# Mutating a minibinder against anaerobic ribonucleoside-triphosphate reductase-activating protein

The target is the bacterial anaerobic ribonucleoside-triphosphate reductase-activating protein, or possibly one domain of it.

Target sequence: MDTQIRIAGIIKESIVDGPGIRMVVFAQGCKHNCPGCHNPQTHSFEGGTLVPIDHILEIARKNPLLDGITLSGGEPFEQAEALAVLAREAKKLHLDVMTYTGYTYEYLVAKASDHKGWKDLLDESDILVDGRFELDKRNLLLKFRGSENQRIIDLKKTRESGKVVEVSWK

Starting binder sequence: MTREEKFEYYKRLFKKKMEKFPDDVLEEVIEDHKEVIRNGDWFYDYDIYMAKIIVEAAQEVLDERR

Computed backbone of the complex, before any changes:
Amino acid sequence: MDTQIRIAGIIKESIVDGPGIRMVVFAQGCKHNCPGCHNPQTHSFEGGTLVPIDHILEIARKNPLLDGITLSGGEPFEQAEALAVLAREAKKLHLDVMTYTGYTYEYLVAKASDHKGWKDLLDESDILVDGRFELDKRNLLLKFRGSENQRIIDLKKTRESGKVVEVSWK
Amino acid sequence: MTREEKFEYYKRLFKKKMEKFPDDVLEEVIEDHKEVIRNGDWFYDYDIYMAKIIVEAAQEVLDERR
């Protein structure tokens, strides 16, 4: 397939960007401009490198250590069509998908019909970390999120129940 | 945790996951991650750090089988 995504980079094995061992894809481009952002280098829409999705999938396929893929960076929903393809194909490799976004889940759902790929990326994601990083709510003890306003949403259970269900770690 | 304590902690995590891998898979993991170390200019420092841990973990699993 010819689908490409503009990325800032890839981490091959992370244990801090989701449960288990994960490959992290840092999407390039973000409009949120959060003060204290952890990834300011990903804000430009003209930075980074265009990479075929198949190349990313091959890196993941060859790595038997991975439990999942994490979509992070700038704002994944700015490239939702391509990332939905990546997420769908990763799940065929038995990798779960965790997606970070500066939007809220409610905003994404409300605006999905206006944005190509938003529904698809939500549907193909297993876990969503939603909400802008807010420096005044920073808490270094939090798992997989930087500030207390952010939520870690179990998208499978949320779709099943029709209500936001947050992940319960054990 | 100190840097050394994190290294040992991560190595234990990787070894536990690797215990079930066949020898040829472990050898491939070692080869692939040595390549990351050799071509470090392409990779983030974090990837190089993890690759070193992974090579040690996989080699220890192989050594413990002999």
């Amino acid at each position: 397939m010819d689908t490409q995504i503009r990325i800032a980079g890839i981490i091959k094995e992370s244990i801090v960007d989701g449960p288990g061992i994960r490959m992290v894809v840092f999407a390039q481009g973000c409009k949120h401009n959060c003060p204290g952002c952890h990834n300011p280098q990903t804000h430009s829409f003209e930075g980074g490198t265009l990479v075929p999705i198949d190349h990313i999938l091959e890196i993941a396929r060859k790595n038997p250590l991975l439990d999942g893929i994490t979509l992070s960076g700038g704002e994944p929903f700015e490239q939702a069509e391509a990332l939905a393809v990546l997420a769908r194909e990763a799940k065929k490799l038995h990798l779960d998908v965790m997606t970070y976004t500066g939007y809220t889940y409610e905003y994404l759902v409300a605006k999905a019909s206006d944005h190509k790929g938003w529904k698809d990326l939500l549907d193909e994601s297993d876990i969503l970390v939603d909400g802008r990083f807010e420096l005044d709510k920073r808490n270094l003890l939090l798992k997989f999120r930087g500030s207390e306003n952010q939520r870690i949403i179990d998208l499978k259970k949320t779709r099943e129940s029709g209500k936001v269900v947050e992940v319960s770690w054990k | 945790m100190t840097r050394e304590e994190k290294f040992e902690y991560y190595k234990r995590l990787f070894k536990k996951k690797m215990e079930k891998f066949p020898d040829d898979v472990l050898e491939e993991v070692i080869e692939d991650h040595k390549e990351v170390i050799r071509n470090g200019d392409w990779f983030y420092d974090y990837d190089i750090y993890m690759a070193k841990i992974i090579v040690e973990a996989a080699q220890e699993v192989l050594d413990e089988r002999r």

All structures and outcomes here are computed predictions, not laboratory measurements.

## Trial 1: F14Q

The F14Q variant's predicted binding is far weaker than that of the starting design, which remains the parent (the best design so far). Phe14, on binder helix 1, rests against the target's Ile21. With glutamine there, the binder has no reliable placement on the target. A polar amide is probably a poor partner for that hydrophobic side chain.

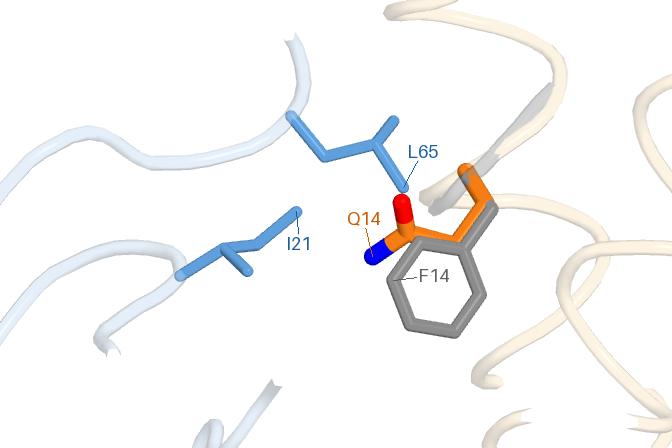
F14Q laid onto the parent's pose, with the old side chain in gray, the new one in orange, and target Ile21 and Leu65 in blue. Dashes in these pictures mark polar contacts in a single prediction; the text follows the consensus of the predictions, so the two can differ.

## Trial 2: I53V

In terms of predicted binding, I53V is an improvement, and it becomes the parent. Neither isoleucine nor valine at this helix 3 position keeps a steady contact with the target. Elsewhere, binder Phe14 gains packing against target Leu65, and binder Tyr46 gains a hydrogen bond to the backbone of target Glu13. The smaller side chain may let the helices settle slightly differently.

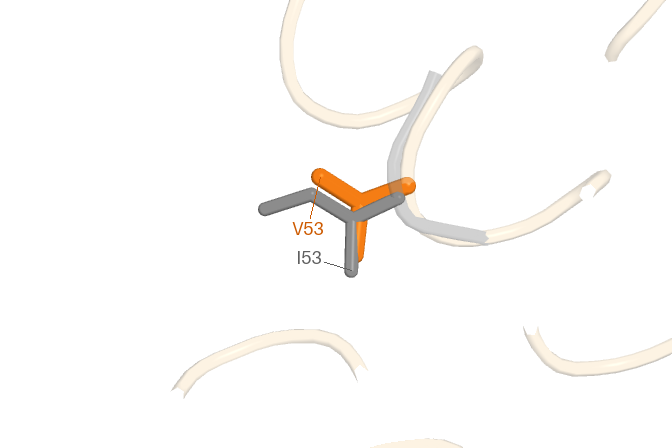
I53V, with no target residue close enough to be drawn.

## Trial 3: E19R

With E19R, the binder is predicted to hold more loosely than the parent, so Glu19 stays. This helix 1 position has no lasting target contact with either charge, although binder Lys17 loses its packing against target Ile21. Reversing a nearby charge could disturb the helix, but the contacts offer no direct explanation.

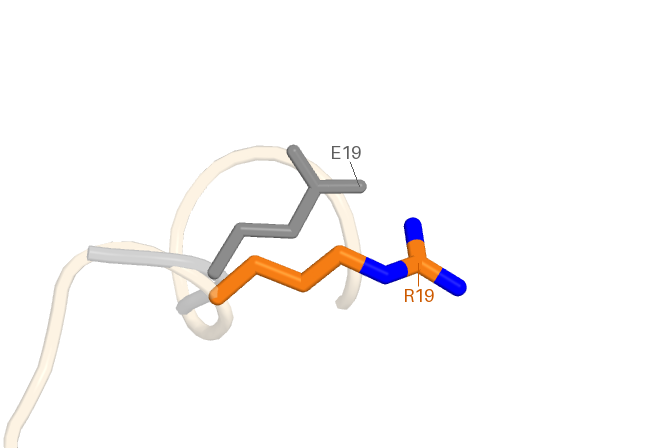
E19R, with no target residue near enough to show.

## Trial 4: I54A

I54A is expected to leave the binder far less able to bind, and it is dropped. Ile54 on helix 3 lies against target Glu13 and Leu65, whereas alanine only grazes Leu65. The contact between binder Lys17 and target Ile21 also goes. Cutting the side chain back to a methyl group probably leaves a hollow in the interface.

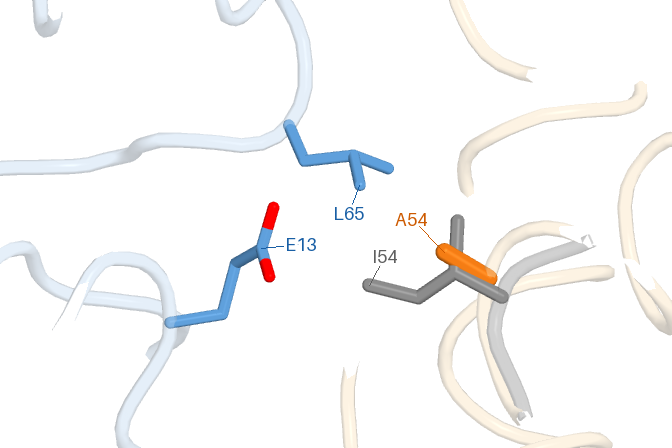
I54A beside target Glu13 and Leu65.

## Trial 5: D32Q

Modelled binding of the D32Q variant is weaker than the parent's, so Asp32 is kept. On helix 2, the aspartate forms a salt bridge with target Lys12. Neutral glutamine instead hydrogen-bonds to the backbone of target Lys62. In this parent, the new bond apparently does not make up for removing the negative charge.

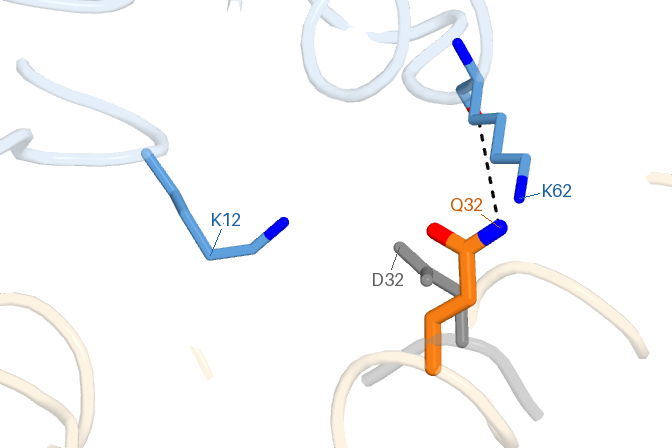
D32Q with target Lys12 and Lys62.

## Trial 6: Y46P

For predicted binding, Y46P is neither a gain nor a loss, and the parent is unchanged. Tyr46 on helix 3 touches target Ile11 and hydrogen-bonds to the backbone of target Glu13, while proline maintains neither contact. Target Lys12 gains packing from binder His33 and loses its salt bridge with binder Asp32. The tyrosine seems to matter less than its contacts suggest.

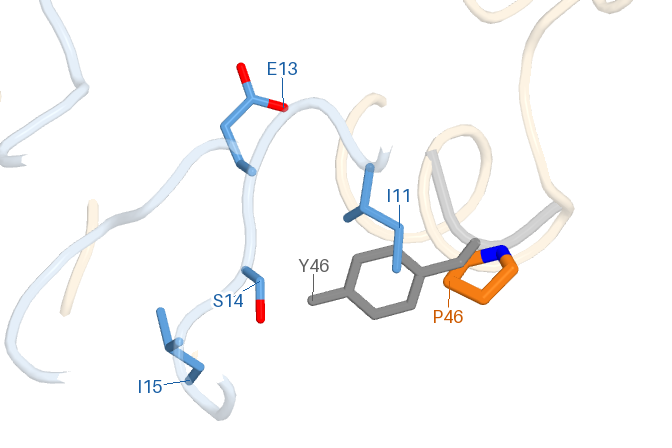
Y46P with target Ile11, Glu13, Ser14 and Ile15.

## Trial 7: F14I

F14I gives a looser predicted binder than the parent and is set aside. The ring of Phe14 now lies against target Glu13, Ile21 and Leu65, but isoleucine only brushes the last two. Binder Val25 also loses contact with target Pro64. Hydrophobicity alone appears insufficient here, perhaps because a short, beta-branched side chain lacks the reach.

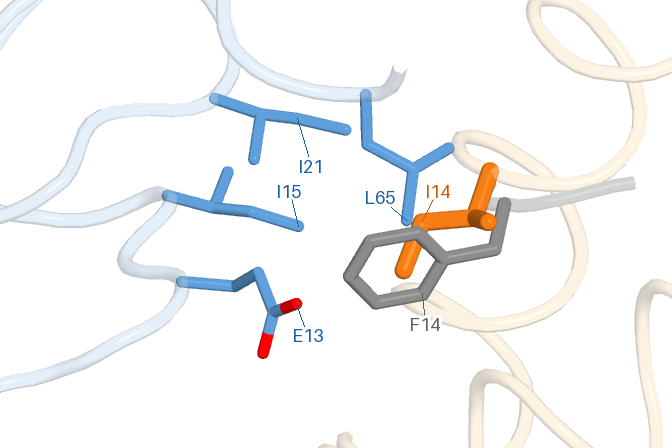
F14I with target Glu13, Ile15, Ile21 and Leu65.

## Trial 8: F21Y

F21Y is computed to leave the binder much less able to bind, so Phe21 stays. This binder loop residue covers target Pro64 and Leu65. Tyrosine keeps the Leu65 contact but trades packing on Pro64 for a hydrogen bond to its backbone.

Farther away, binder Phe43 gains contact with target Ile7, Gly9 and Ile10, while the binder's Asp32 salt bridge and Tyr46 hydrogen bond disappear. Accommodating the hydroxyl may shift the whole binder into a poorer fit.

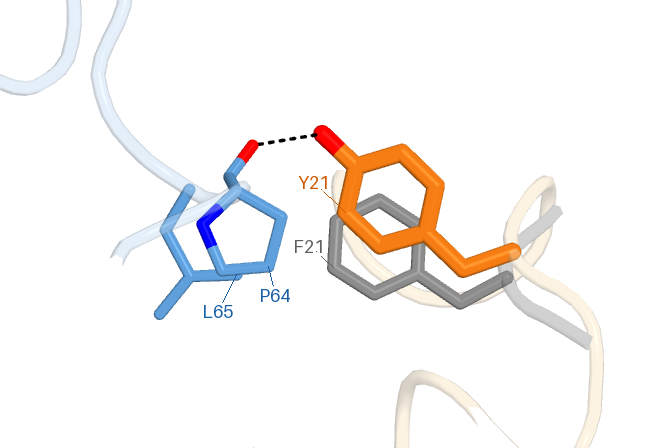
F21Y beside target Pro64 and Leu65.

## Trial 9: K17I

The K17I variant's computed binding is far weaker than the parent's, and it is discarded. Lys17 on helix 1 does two jobs: its hydrocarbon stretch lies against target Ile21 and Leu65, and its charged tip pairs with target Asp67. With isoleucine, no dependable bound arrangement emerges, plausibly because both length and charge are gone.

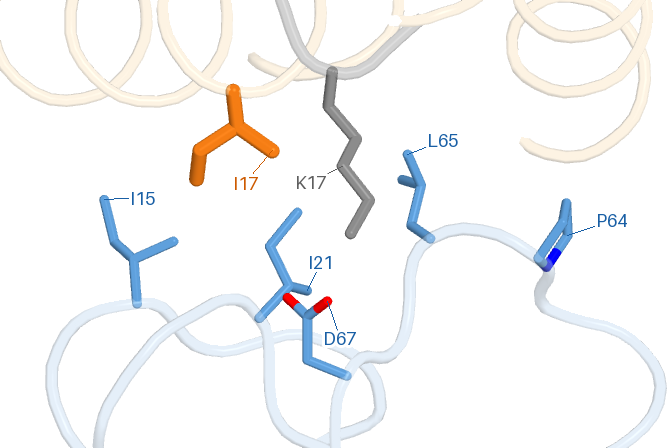
K17I with target Ile15, Ile21, Pro64, Leu65 and Asp67.

## Trial 10: Y44L

In modelled binding, Y44L is a step backward, so the parent keeps Tyr44. From a binder loop, the tyrosine spreads over target Gly9, Ile10 and Ile11 and hydrogen-bonds to the backbone of target Ala8. Leucine makes only glancing contact with Ile10 and Ile11. A broad, flat ring probably suits this strand better, since glycine has no side chain to block its approach.

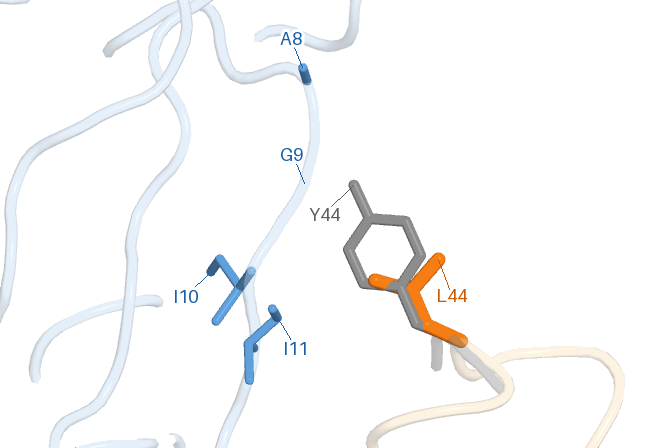
Y44L with target Ala8, Gly9, Ile10 and Ile11.

## Trial 11: K17R, Y44F and I54V

Together, K17R, Y44F and I54V are predicted to make the binder far looser, and none is carried forward. Arg17 preserves the lysine's contacts and adds a hydrogen bond to the backbone of target Leu65. Phe44 touches target Ile11 and Phe26, giving up Gly9, Ile10 and the bond to Ala8. Val54 keeps target Leu65 but no longer reaches Glu13.

Binder His33 and Trp42 gain packing against target Lys12 and His55, respectively, and binder Tyr46 loses its hydrogen bond. Thinner packing at positions 44 and 54 could explain the decline, but no single mutation can be blamed.

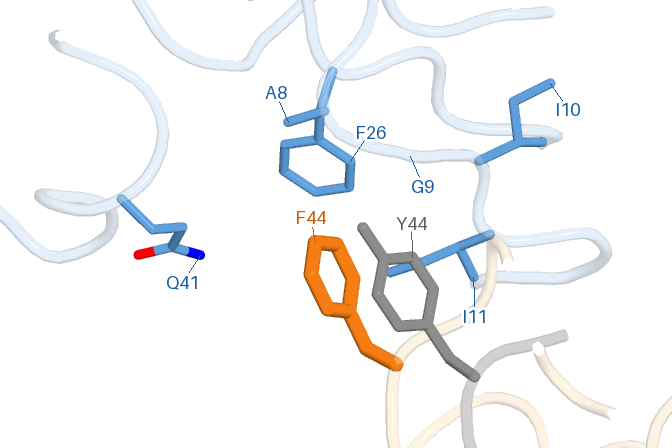
Y44F with target Ala8, Gly9, Ile10, Ile11, Phe26 and Gln41.

## Trial 12: K17H

K17H is expected to leave the binder far less able to bind, so the parent stands. The variant cannot be placed on the target with confidence. Histidine is shorter than lysine and mostly uncharged at neutral pH, so it is unlikely to span target Ile21 and Leu65 while also pairing with Asp67.

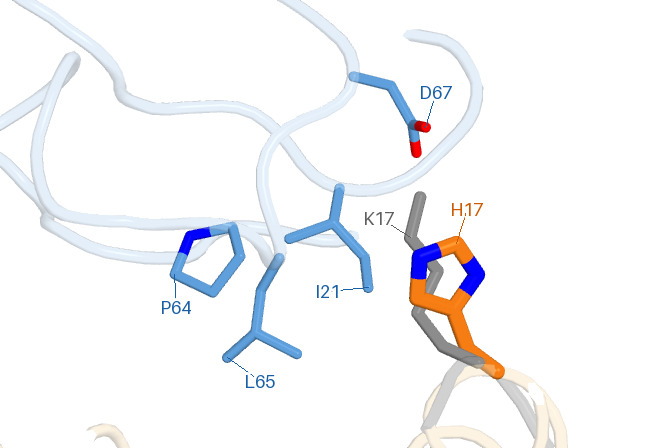
K17H laid onto the parent's pose, with target Ile21, Pro64, Leu65 and Asp67.

## Trial 13: K17Y

Predicted binding of the K17Y variant is far weaker than the parent's, and Lys17 again stays. The binder's position on the target becomes uncertain. Tyrosine offers plenty of packing surface but cannot form the salt bridge with target Asp67. Taken with isoleucine and histidine, this suggests that the site favors a flexible, positively charged side chain.

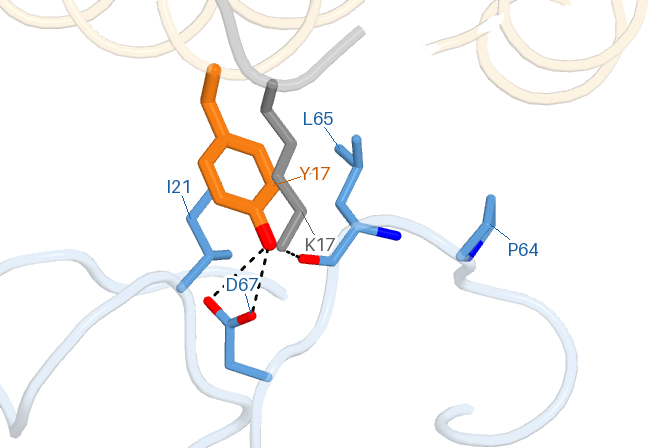
K17Y with target Ile21, Pro64, Leu65 and Asp67.

## Trial 14: Y46S

In computed binding, Y46S improves on the parent and is carried forward alongside I53V. Serine only skims target Ile11 and lacks the tyrosine's bond to the Glu13 backbone. Meanwhile, binder Phe43 settles against target Ile7, Gly9 and Ile10.

The binder also gives up the Val25 contact with target Pro64, the Asp32 salt bridge with target Lys12, and the Tyr44 bond to target Ala8, so none seems essential. Serine may let the neighboring loop sit better on the strand. Removing the ring is unlikely to be the whole story, since proline brings no gain.

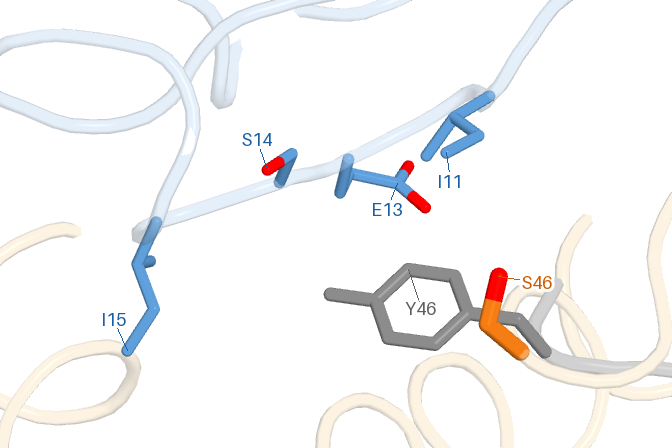
Y46S with target Ile11, Glu13, Ser14 and Ile15.

## Trial 15: L13I, F14M and K52E

With L13I, F14M and K52E, the binder is predicted to hold more tightly, and all three enter the parent. On helix 1, Ile13 packs against target Ile15, which Leu13 scarcely reaches. Met14 keeps the phenylalanine's contact with target Ile21, though not with Leu65. Position 52 on helix 3 has no steady target contact before or after, and binder Val25 regains target Pro64.

Closer packing at Ile15 may help, and flexible methionine may have the reach that isoleucine lacks at position 14. The credit, however, belongs to the combination.

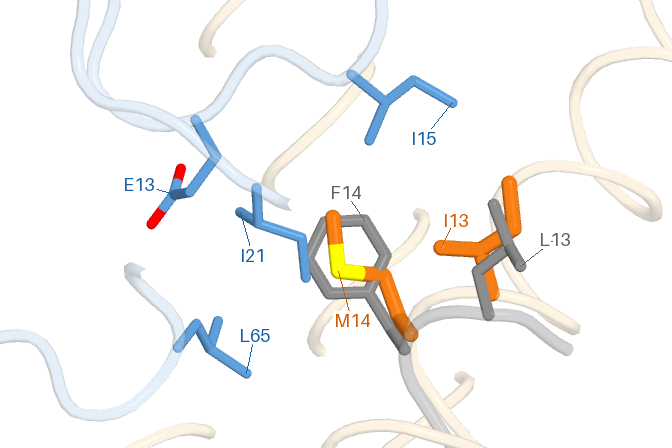
F14M and L13I with target Glu13, Ile15, Ile21 and Leu65.

## Trial 16: Y44F, I48L and V55I

Y44F, I48L and V55I together are expected to leave the binder far less able to bind, and the set is dropped. Phe44 retains the tyrosine's packing against target Gly9, Ile10, Ile11 and Phe26. Positions 48 and 55 on helix 3 make no consistent target contact in either design. Binder Met14 gains target Leu65, while binder Ile13 loses target Ile15.

These modest changes do not explain so large a decline. The missing hydroxyl or altered packing within the binder could contribute.

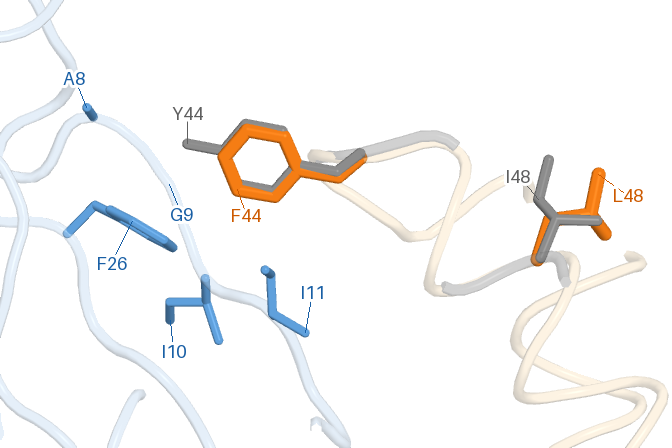
Y44F and I48L with target Ala8, Gly9, Ile10, Ile11 and Phe26.

## Trial 17: Y9L, M18Y and S46L

The variant with Y9L, M18Y and S46L has far weaker predicted binding than the parent and is not kept. In the parent, Met18 on helix 1 rests on target Leu65, Tyr9 on the same helix grazes target Ile15, and Ser46 lightly touches target Ile11. The variant has no trustworthy bound pose. Extra bulk at position 18 or 46 might disturb the fit, but the effects cannot be separated.

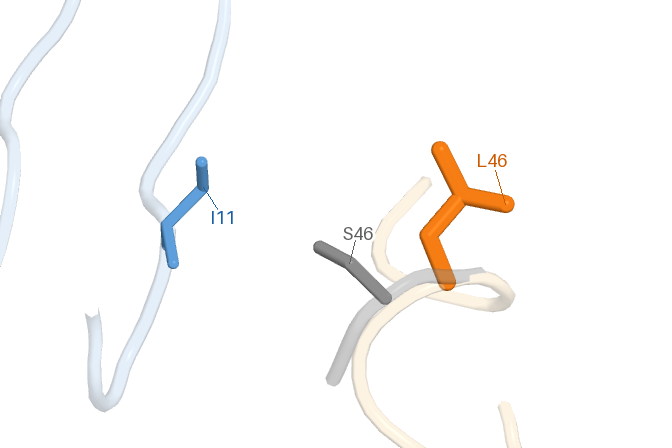
S46L laid onto the parent's pose, with target Ile11.

## The final design and what this target wants

The best design comes from trial 15 and carries L13I, F14M, Y46S, K52E and I53V. Its predicted binding is far better than that of the starting design, and its interface is modelled with confidence.

Final binder sequence: MTREEKFEYYKRIMKKKMEKFPDDVLEEVIEDHKEVIRNGDWFYDSDIYMAEVIVEAAQEVLDERR

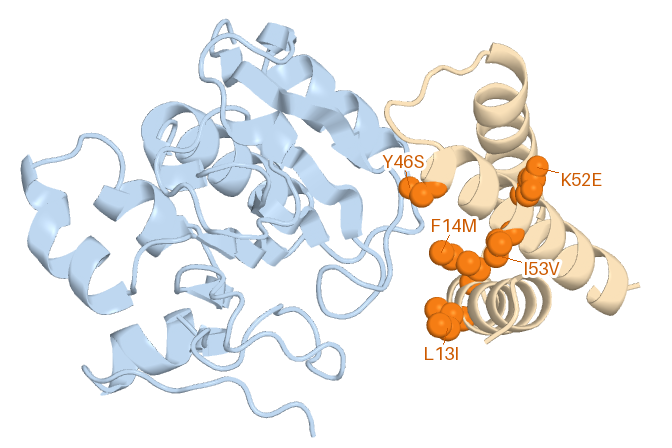
The whole final complex, with the target in pale blue, the binder in pale orange, and side chains that differ from the start as orange spheres.

The predictions favor hydrophobic cover over target Ile15, Ile21, Pro64 and Leu65. Binder Tyr10 and Ile13 meet Ile15, and Met14 meets Ile21. Binder Met18, Phe21 and Ile54 surround Leu65, while Phe21, Val25 and Val29 cover Pro64. Reach appears to matter: position 14 does best with a long nonpolar side chain, and position 54 with the bulk of isoleucine. Lysine is favored at position 17, where it both joins this packing and pairs with target Asp67. Arginine keeps those contacts, but is tried only within an unfavorable combination.

Along target Gly9 to Glu13, the favored design lays the aromatic rings of binder Phe43 and Tyr44 on the strand, with a small serine nearby at position 46. Binder Val36 rests against target Lys12, Asp47 hydrogen-bonds to that residue's backbone, and His33 hydrogen-bonds to target Glu13.

The predictions argue against glutamine or isoleucine at binder position 14, uncharged replacements at 17, arginine at 19, an added hydroxyl at 21, glutamine at 32, leucine at 44 and alanine at 54. Both combinations containing Y44F also fare poorly, although neither isolates it. An extra hydrogen bond does not guarantee better predicted binding, while a small change away from the contact surface, such as I53V, can improve it.